Designing a nanobody against a Bradyrhizobium DUF1311 domain

The site on this DUF1311 domain-containing protein from Bradyrhizobium australiense mixes long, positively charged side chains with hydrophobic ones, across helices and the loops at both ends of the chain. A binder has to cover nonpolar surface without stranding the charges beside it. All structures and binding outcomes here come from computation, not experiment.

Target: MNRLYGKIVAKLKQTEDPDHDIEERKELLKRLVTSERAWIAYREAECSHASAAMLGGSGQGTMLAQCRLSMRADRVNNLFRFYKIRFPDIAKE

Starting nanobody: QVQLAETGGGLVQPGGARTLSCAASESVLSMNGIGWYRQAPGKPRELVAEIYSGGSTEYGDSLKGRFTISRDNAANTVNLQMNNLAPEDTALYYCNARRVRDDDVYLYWGQGTQVTVSS

Predicted structure:
């Protein structure tokens, strides 16, 4: 679980947020968890595919590691895009 | 530490145009997002425009297509072209950059440049 994802989950679990409906937040959390599980599965499949495409090359292990790092960074950036308005204090300044 | 410097603000008449520029102390290509926010007195800070590392852009809902963000990699700047300016566009305009590190997001802000639209 990455650090930003965990912060978003914690924000969505808060029961005393006066600006948002509790039931709306429960539904959003459910969808977020579903999305994260699907994204992890996609990342592993795509990086496995990319690593295998280097078959016969010396870069397969490096390709796998770089693929995972790159996709994680992109995911964190996209999660921030989705939640920056709802949770304006979610990022470090 | 990323430092951002805005230029291009000032007084402009309604219907006029202006280009804001943001110079960064590190490569603009190294940022996961860089762009512009604005804040009018008594209002919350709002997104104006942002360009992401892959080149895609995002604009605030209230701009009605009048603003264009671009990245000049050679000059290491991010520019905001503002057209058909109206009094509602009067605000302090801030450059903002973000970097993803350690599975978290870090934000960097400039000091802001004032744009004032009046006749």
């Amino acid at each position: 679980m990455n650090r930003l994802y965990g912060k978003i989950v914690a924000k969505l679990k808060q029961t005393e947020d006066p600006d948002h409906d509790i039931e709306e937040r429960k539904e959003l959390l459910k969808r977020l968890v579903t999305s994260e599980r699907a994204w992890i599965a996609y990342r592993e499949a795509e990086c496995s595919h990319a690593s295998a495409a280097m078959l016969g090359g010396s870069g397969q292990g490096t390709m796998l590691a770089q693929c995972r790092l790159s996709m994680r960074a992109d995911r964190v950036n996209n999660l921030f895009r989705f939640y920056k308005i709802r949770f304006p204090d979610i990022a470090k300044e | 530490q990323v430092q951002l410097a805005e230029t291009g603000g000032g007084l402009v008449q309604p219907g006029g145009a202006r280009t804001l520029s943001c110079a960064a102390s590190e490569s603009v290509l190294s940022m996961n997002g860089i762009g512009w926010y604005r804040q009018a007195p008594g209002k919350p800070r709002e997104l104006v425009a942002e360009i992401y590392s892959g080149g895609s852009t995002e604009y605030g809902d209230s701009l009605k297509g009048r603003f264009t963000i671009s990245r000049d990699n050679a000059a290491n700047t991010v520019n905001l072209q503002m057209n058909n300016l109206a009094p509602e566009d009067t605000a302090l305009y801030y450059c903002n950059a973000r970097r993803v590190r350690d599975d978290d997001v870090y934000l960097y802000w400039g000091q802001g440049t004032q744009v004032t639209v009046s006749s």

Numbering runs sequentially along each chain, not by an antibody scheme. Each round alters the template, the best design so far, and is compared with it.

1. D103L/Y106W/L107Y alters CDR3. Asp103 forms a salt bridge with target Arg72, Tyr106 rests on target Lys92, and Leu107 contacts target Phe80, Ala91 and Glu93. The variant is predicted to bind worse. It has no reliable pose, so the cause cannot be traced.

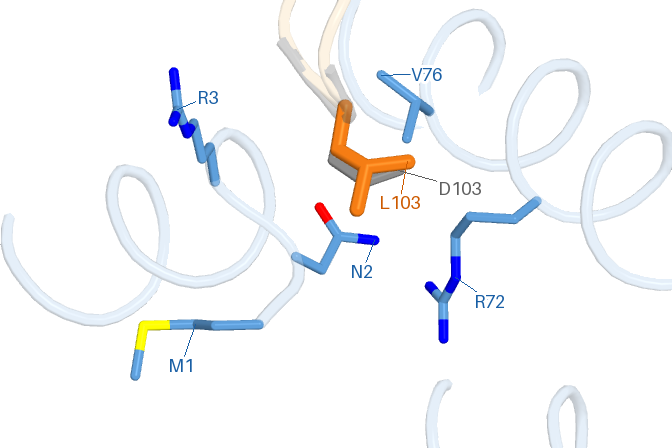
D103L near target Asn2, Arg3 and Arg72, with the old side chain gray, the new one orange and target residues blue. Each close-up shows one of several predicted models, with close polar atoms joined by dashes; the discussion ignores those that don't recur across predictions.

2. V105A shortens a CDR3 valine that lies against target Phe80 and Ala91 and shares a backbone hydrogen bond with target Lys92. The change is computed to be unfavorable. The pose becomes uncertain, perhaps because a lone methyl group covers too little hydrophobic surface.

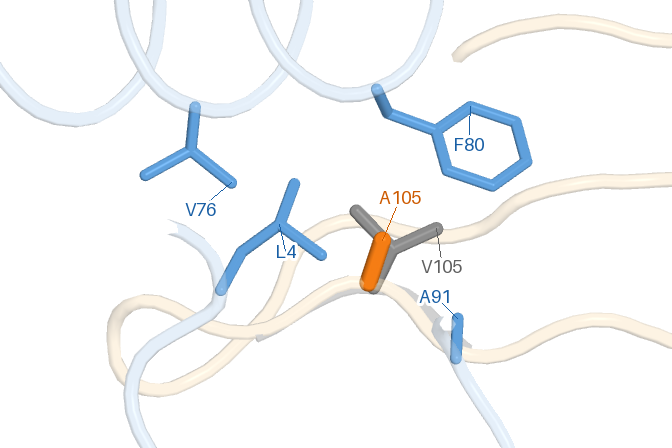
V105A among target Leu4, Val76, Phe80 and Ala91.

3. R98Y/D104V removes two CDR3 charges. Arg98 touches target Asn77 and Phe80 but sits near the like charge of target Lys84; Asp104 pairs with target Lys7. The design is predicted to bind better and becomes the template. Tyr98 keeps both of arginine's contacts, Val104 lies on target Arg3 and Lys92, and Val105 reaches target Leu4. Relief of repulsion is a plausible reason, though neither change is tested alone.

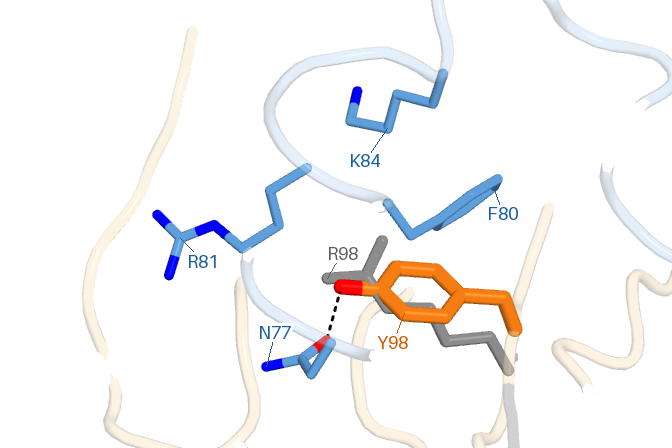
R98Y with target Asn77, Phe80, Arg81 and Lys84.

4. Y106F takes the hydroxyl off the ring that rests on target Lys92. This is expected to hurt. Phe106 makes no lasting contact, and binder residues 103 and 104 lose some hold on the target's N-terminus. The hydroxyl may help position the loop.

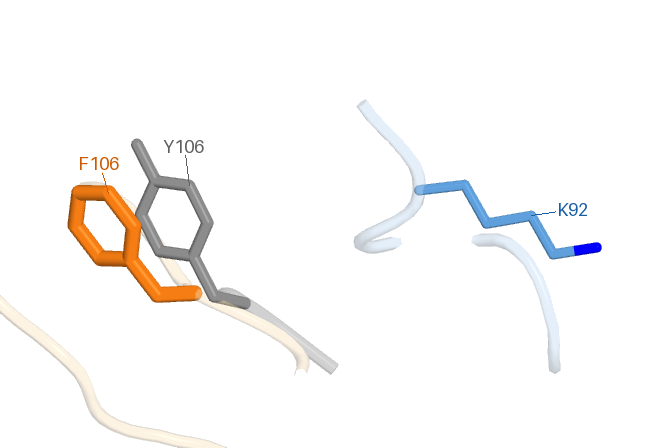
Y106F beside target Lys92.

5. D103G deletes the side chain that pairs with target Arg72 and touches target Asn2 and Val76. Binding is predicted to be worse. Gly103 only grazes Arg72 and Val76, and the salt bridge from binder Glu58 to target Lys84 also goes. In this template, nothing appears to compensate for the missing carboxylate.

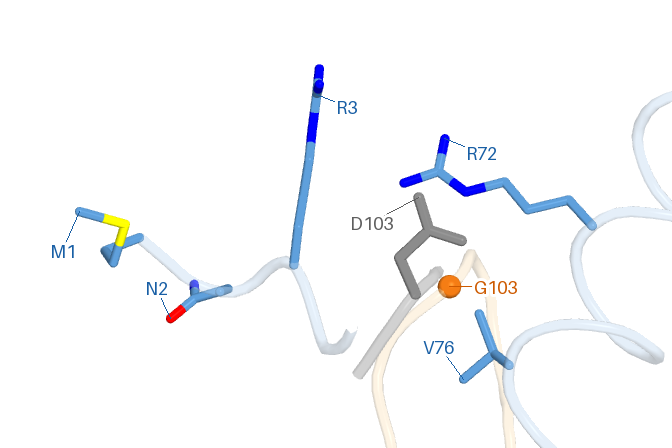
D103G near target Asn2, Arg72 and Val76.

6. D103Y/V105I/Y106L replaces the partners of target Arg72, of target Leu4, Phe80 and Ala91, and of target Lys92, respectively. The combination is computed to be strongly unfavorable. No trustworthy pose emerges to show which change matters most.

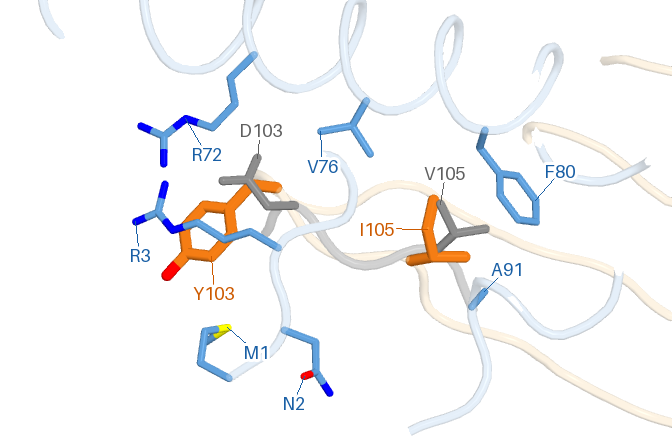
D103Y and V105I with target Arg72, Val76, Phe80 and Ala91.

7. Y52W/D103I/L107E spans two loops. Tyr52 in CDR2 lies along target Arg81 and Lys84, Asp103 pairs with target Arg72, and Leu107 touches target Ala91 and Glu93 and bonds to the Lys92 backbone. The set is predicted to be harmful. Trp52 keeps only Arg81, Ile103 touches target Met1 and Arg72 without a charge pair, and Glu107 moves to target Phe80, losing the backbone bond. Any of these losses could contribute.

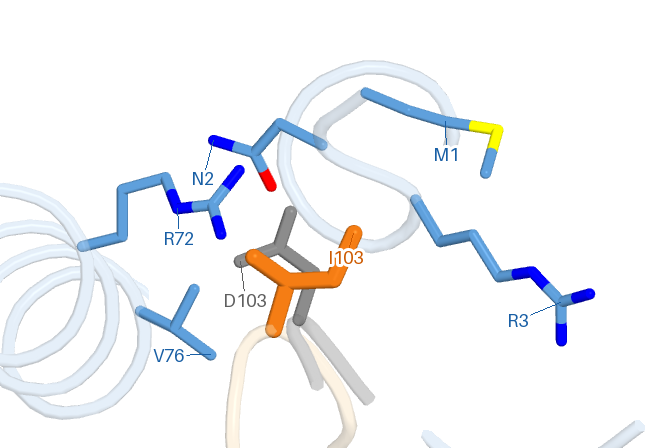
D103I near target Met1, Arg3 and Arg72.

8. E58W/V100S/L107E changes the CDR2 glutamate paired with target Lys84, the CDR3 valine on target Ala73, Val76 and Asn77, and the leucine on target Ala91 and Glu93. Together they are predicted to be harmless but no better, so the template stays. Trp58 finds no stable partner, Ser100 hydrogen-bonds to Asn77 while Tyr98 stops doing so, and Glu107 keeps its backbone bond to target Lys92. Gains and losses may cancel.

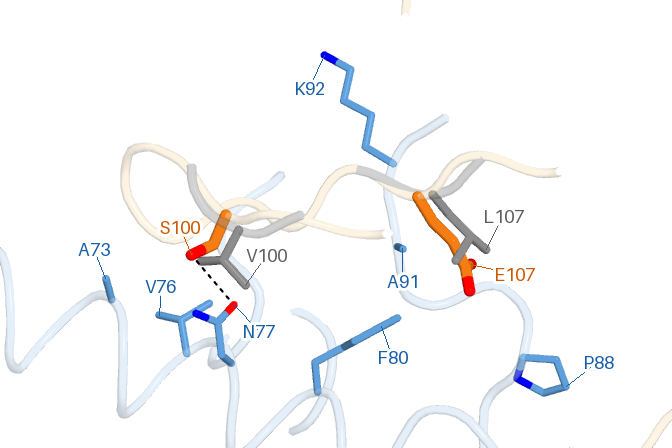
L107E and V100S with target Val76, Asn77, Ala91 and Lys92.

9. Y52L swaps the ring lying along target Arg81 and Lys84 for a branched chain. The variant is predicted to bind worse. Leu52 reaches only Arg81, and although binder Glu58 gains a salt bridge there, tyrosine seems better shaped to span both long side chains.

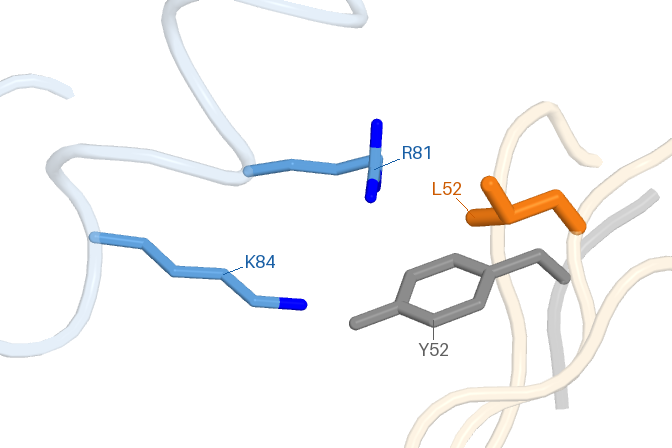
Y52L beside target Arg81 and Lys84.

10. N32L/Y52E/V105A touches every CDR. Asn32 contacts target Asn77, Tyr52 covers target Arg81 and Lys84, and Val105 meets target Leu4, Phe80 and Ala91. This is expected to hurt badly. The complex has no dependable pose; round 2 makes Ala105 a suspect, without clearing the others.

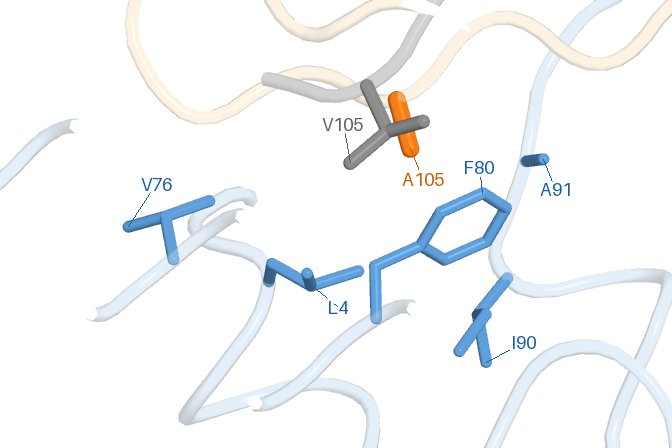
V105A with target Leu4, Phe80, Ile90 and Ala91.

11. V105F puts an aromatic ring where valine meets target Leu4, Phe80 and Ala91. Much worse binding is predicted. The pose is unresolved, but the ring is probably too bulky for a residue also held by a backbone bond.

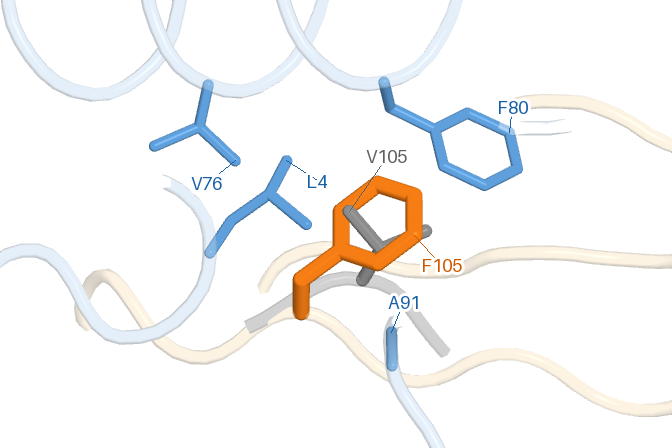
V105F among target Leu4, Val76, Phe80 and Ala91.

12. V105K offers the same nonpolar target residues a long, charged side chain. It is computed to be highly unfavorable. No convincing pose is found, and burying an amine near the target's own lysines would likely be costly.

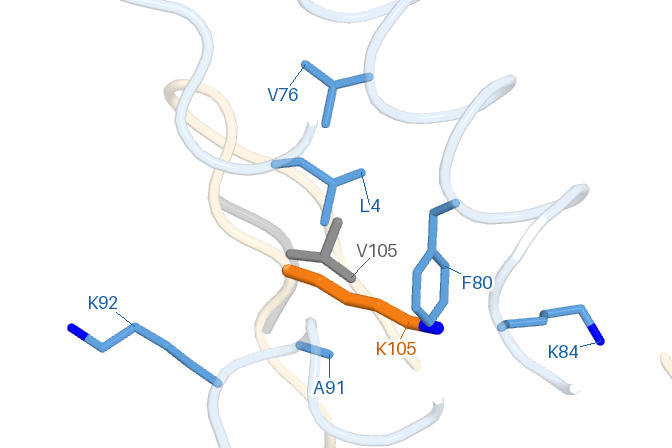
V105K laid onto the template's pose, with target Leu4, Phe80, Lys84 and Lys92.

13. G54D/D103G/V104D redistributes negative charge. Gly54 in CDR2 has no regular contact, Asp103 pairs with target Arg72, and Val104 rests on target Arg3 and Lys92. The trio is expected to help and is carried forward. The restored Asp104 forms salt bridges with target Lys7 and Lys92, Gly103 keeps a backbone bond to target Leu4, and Asp54 brushes target Arg81. Since D103G alone is unfavorable in round 5, the gain probably depends on one or both new aspartates.

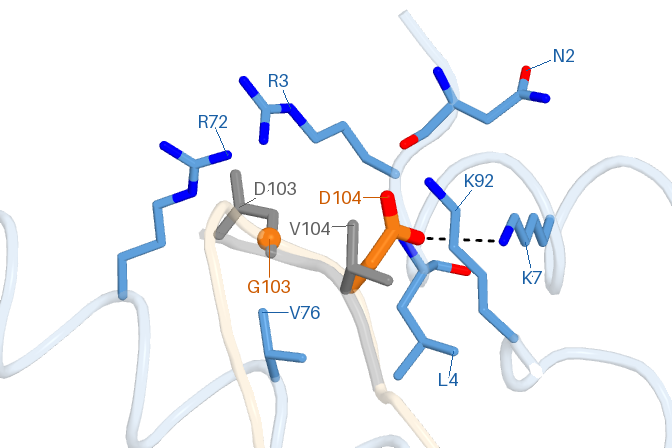
D103G and V104D with target Leu4, Lys7, Arg72 and Lys92.

14. Y98W/V100I enlarges two residues facing a target helix: Tyr98 at its Asn77 and Phe80, and Val100 at its Ala73, Val76 and Asn77. The pair is predicted to be very harmful. Crowding is possible, but there is no credible pose to confirm it.

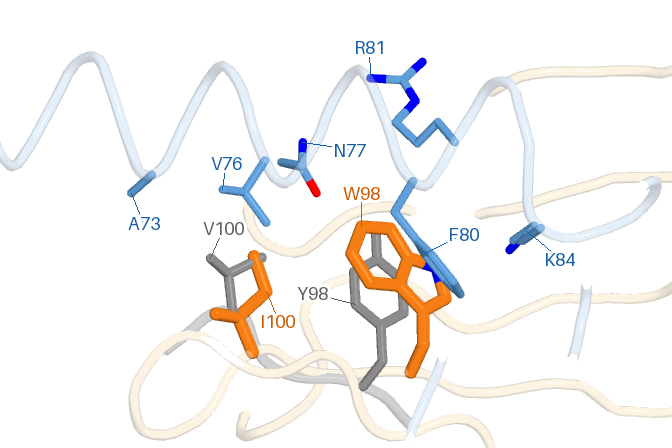
Y98W and V100I along target Ala73, Val76, Asn77 and Phe80.

15. V105A is applied to the current template, where valine still meets target Leu4, Phe80 and Ala91. The design is predicted to bind far worse. Ala105 keeps Phe80 and the backbone bond to target Lys92 but loses Leu4 and Ala91, and Gly103 releases Leu4 too. New binder contacts with target Lys84 and Ile85 do not compensate. Valine seems to tie the target's two ends together.

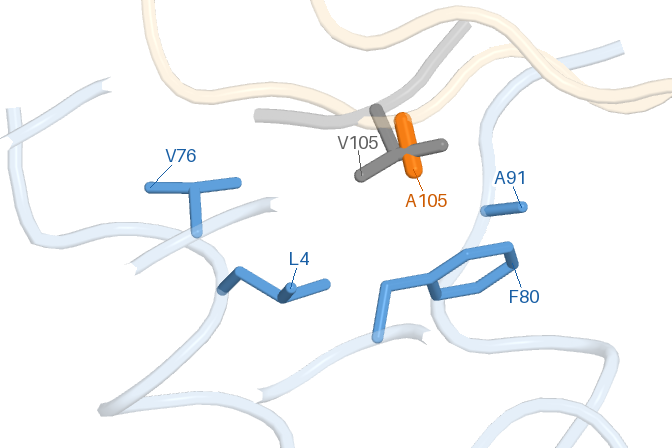
V105A with target Leu4, Val76, Phe80 and Ala91.

16. L29S makes a CDR1 residue polar at a position with no persistent target contact. The change is computed to be neutral and is not kept. Ser29 also stays clear of the target, which likely explains the indifference.

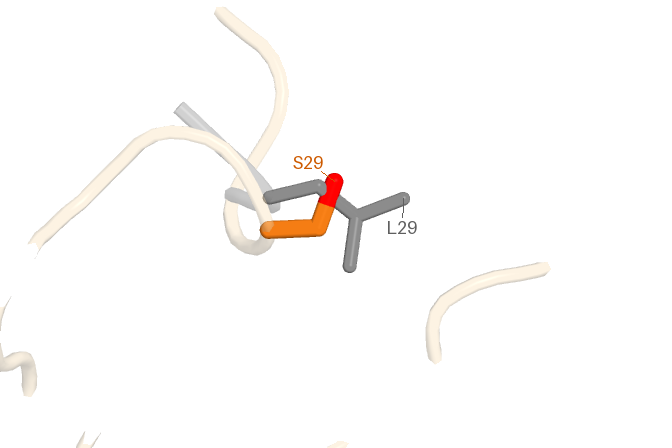
L29S, with no target residue near enough to draw.

17. Y52S/D102W/G103W replaces the ring on target Arg81 and Lys84, a CDR3 aspartate skimming target Arg3, and the glycine bonded to target Leu4. These changes are expected to hurt greatly. Ser52 hydrogen-bonds to Arg81, Trp102 hardly reaches the target, and Trp103 spreads over target Met1, Asn2, Arg3 and Arg72. That added surface may not repay the loss of a ring and a negative charge.

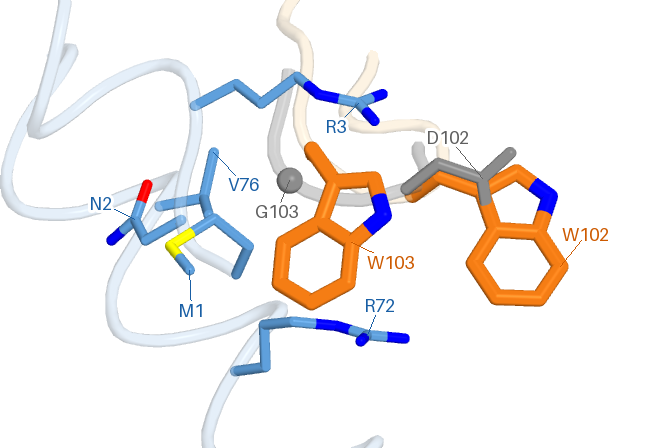
G103W and D102W near target Met1, Asn2, Arg3 and Arg72.

18. L107R replaces the leucine that touches target Ala91 and Glu93 and bonds to the Lys92 backbone. It is computed to be favorable and is adopted. Arg107 keeps that bond and lies on target Phe80 and Ala91, while framework Tyr37 meets target Ile85 and framework Trp109 hydrogen-bonds to Glu93. Arginine's reach and flat end may suit the Phe80 ring; no salt bridge is seen to explain the gain.

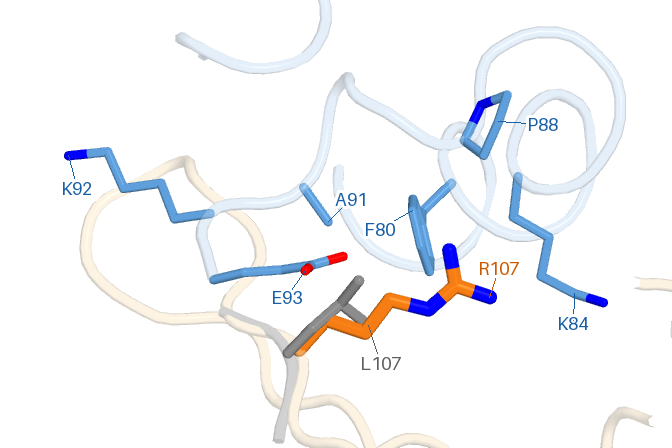
L107R with target Phe80, Ala91, Lys92 and Glu93.

The best design overall is that of round 18, carrying G54D/R98Y/D103G/L107R. It has a confidently modelled interface and is predicted to bind far better than the start.

Final nanobody: QVQLAETGGGLVQPGGARTLSCAASESVLSMNGIGWYRQAPGKPRELVAEIYSDGSTEYGDSLKGRFTISRDNAANTVNLQMNNLAPEDTALYYCNAYRVRDGDVYRYWGQGTQVTVSS

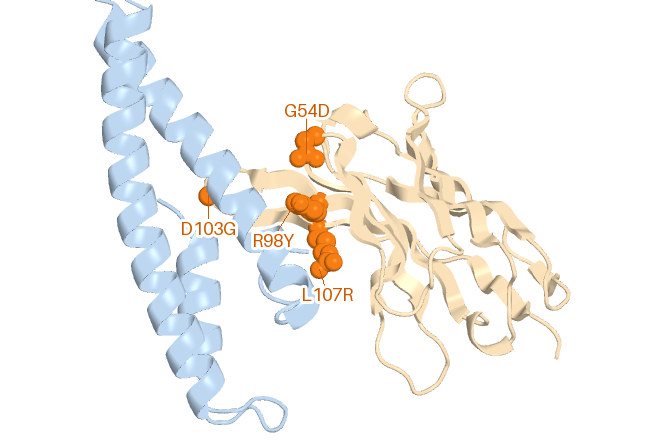
The final complex, with the target pale blue, the binder pale orange and side chains that differ from the start as orange spheres.

The predictions favor a CDR3 that holds both ends of the target through backbone hydrogen bonds, from binder Gly103 to target Arg3 and Leu4, and from binder Val105 and Arg107 to target Lys92. Position 105 is the most clearly demanding: target Leu4, Phe80 and Ala91 prefer valine to the smaller, aromatic and charged replacements tried. Around it, the favored binder residues are Tyr98 on target Asn77 and Phe80, Val100 against the same helix, Tyr106 on Lys92 and Arg107 on Phe80.

The target's positive charges are best met, in these models, by binder carboxylates: Asp104 for Lys7 and Lys92, Asp54 for Arg81, and Glu50 and Glu58 for Lys84, with Tyr52 lying across Arg81 and Lys84. Glycine at 103 is favored only in company with the aspartates at 54 and 104. The predictions discourage replacing Val105, Tyr52 or Tyr106, and every combination that puts a bulky hydrophobic residue at 103 fares worse.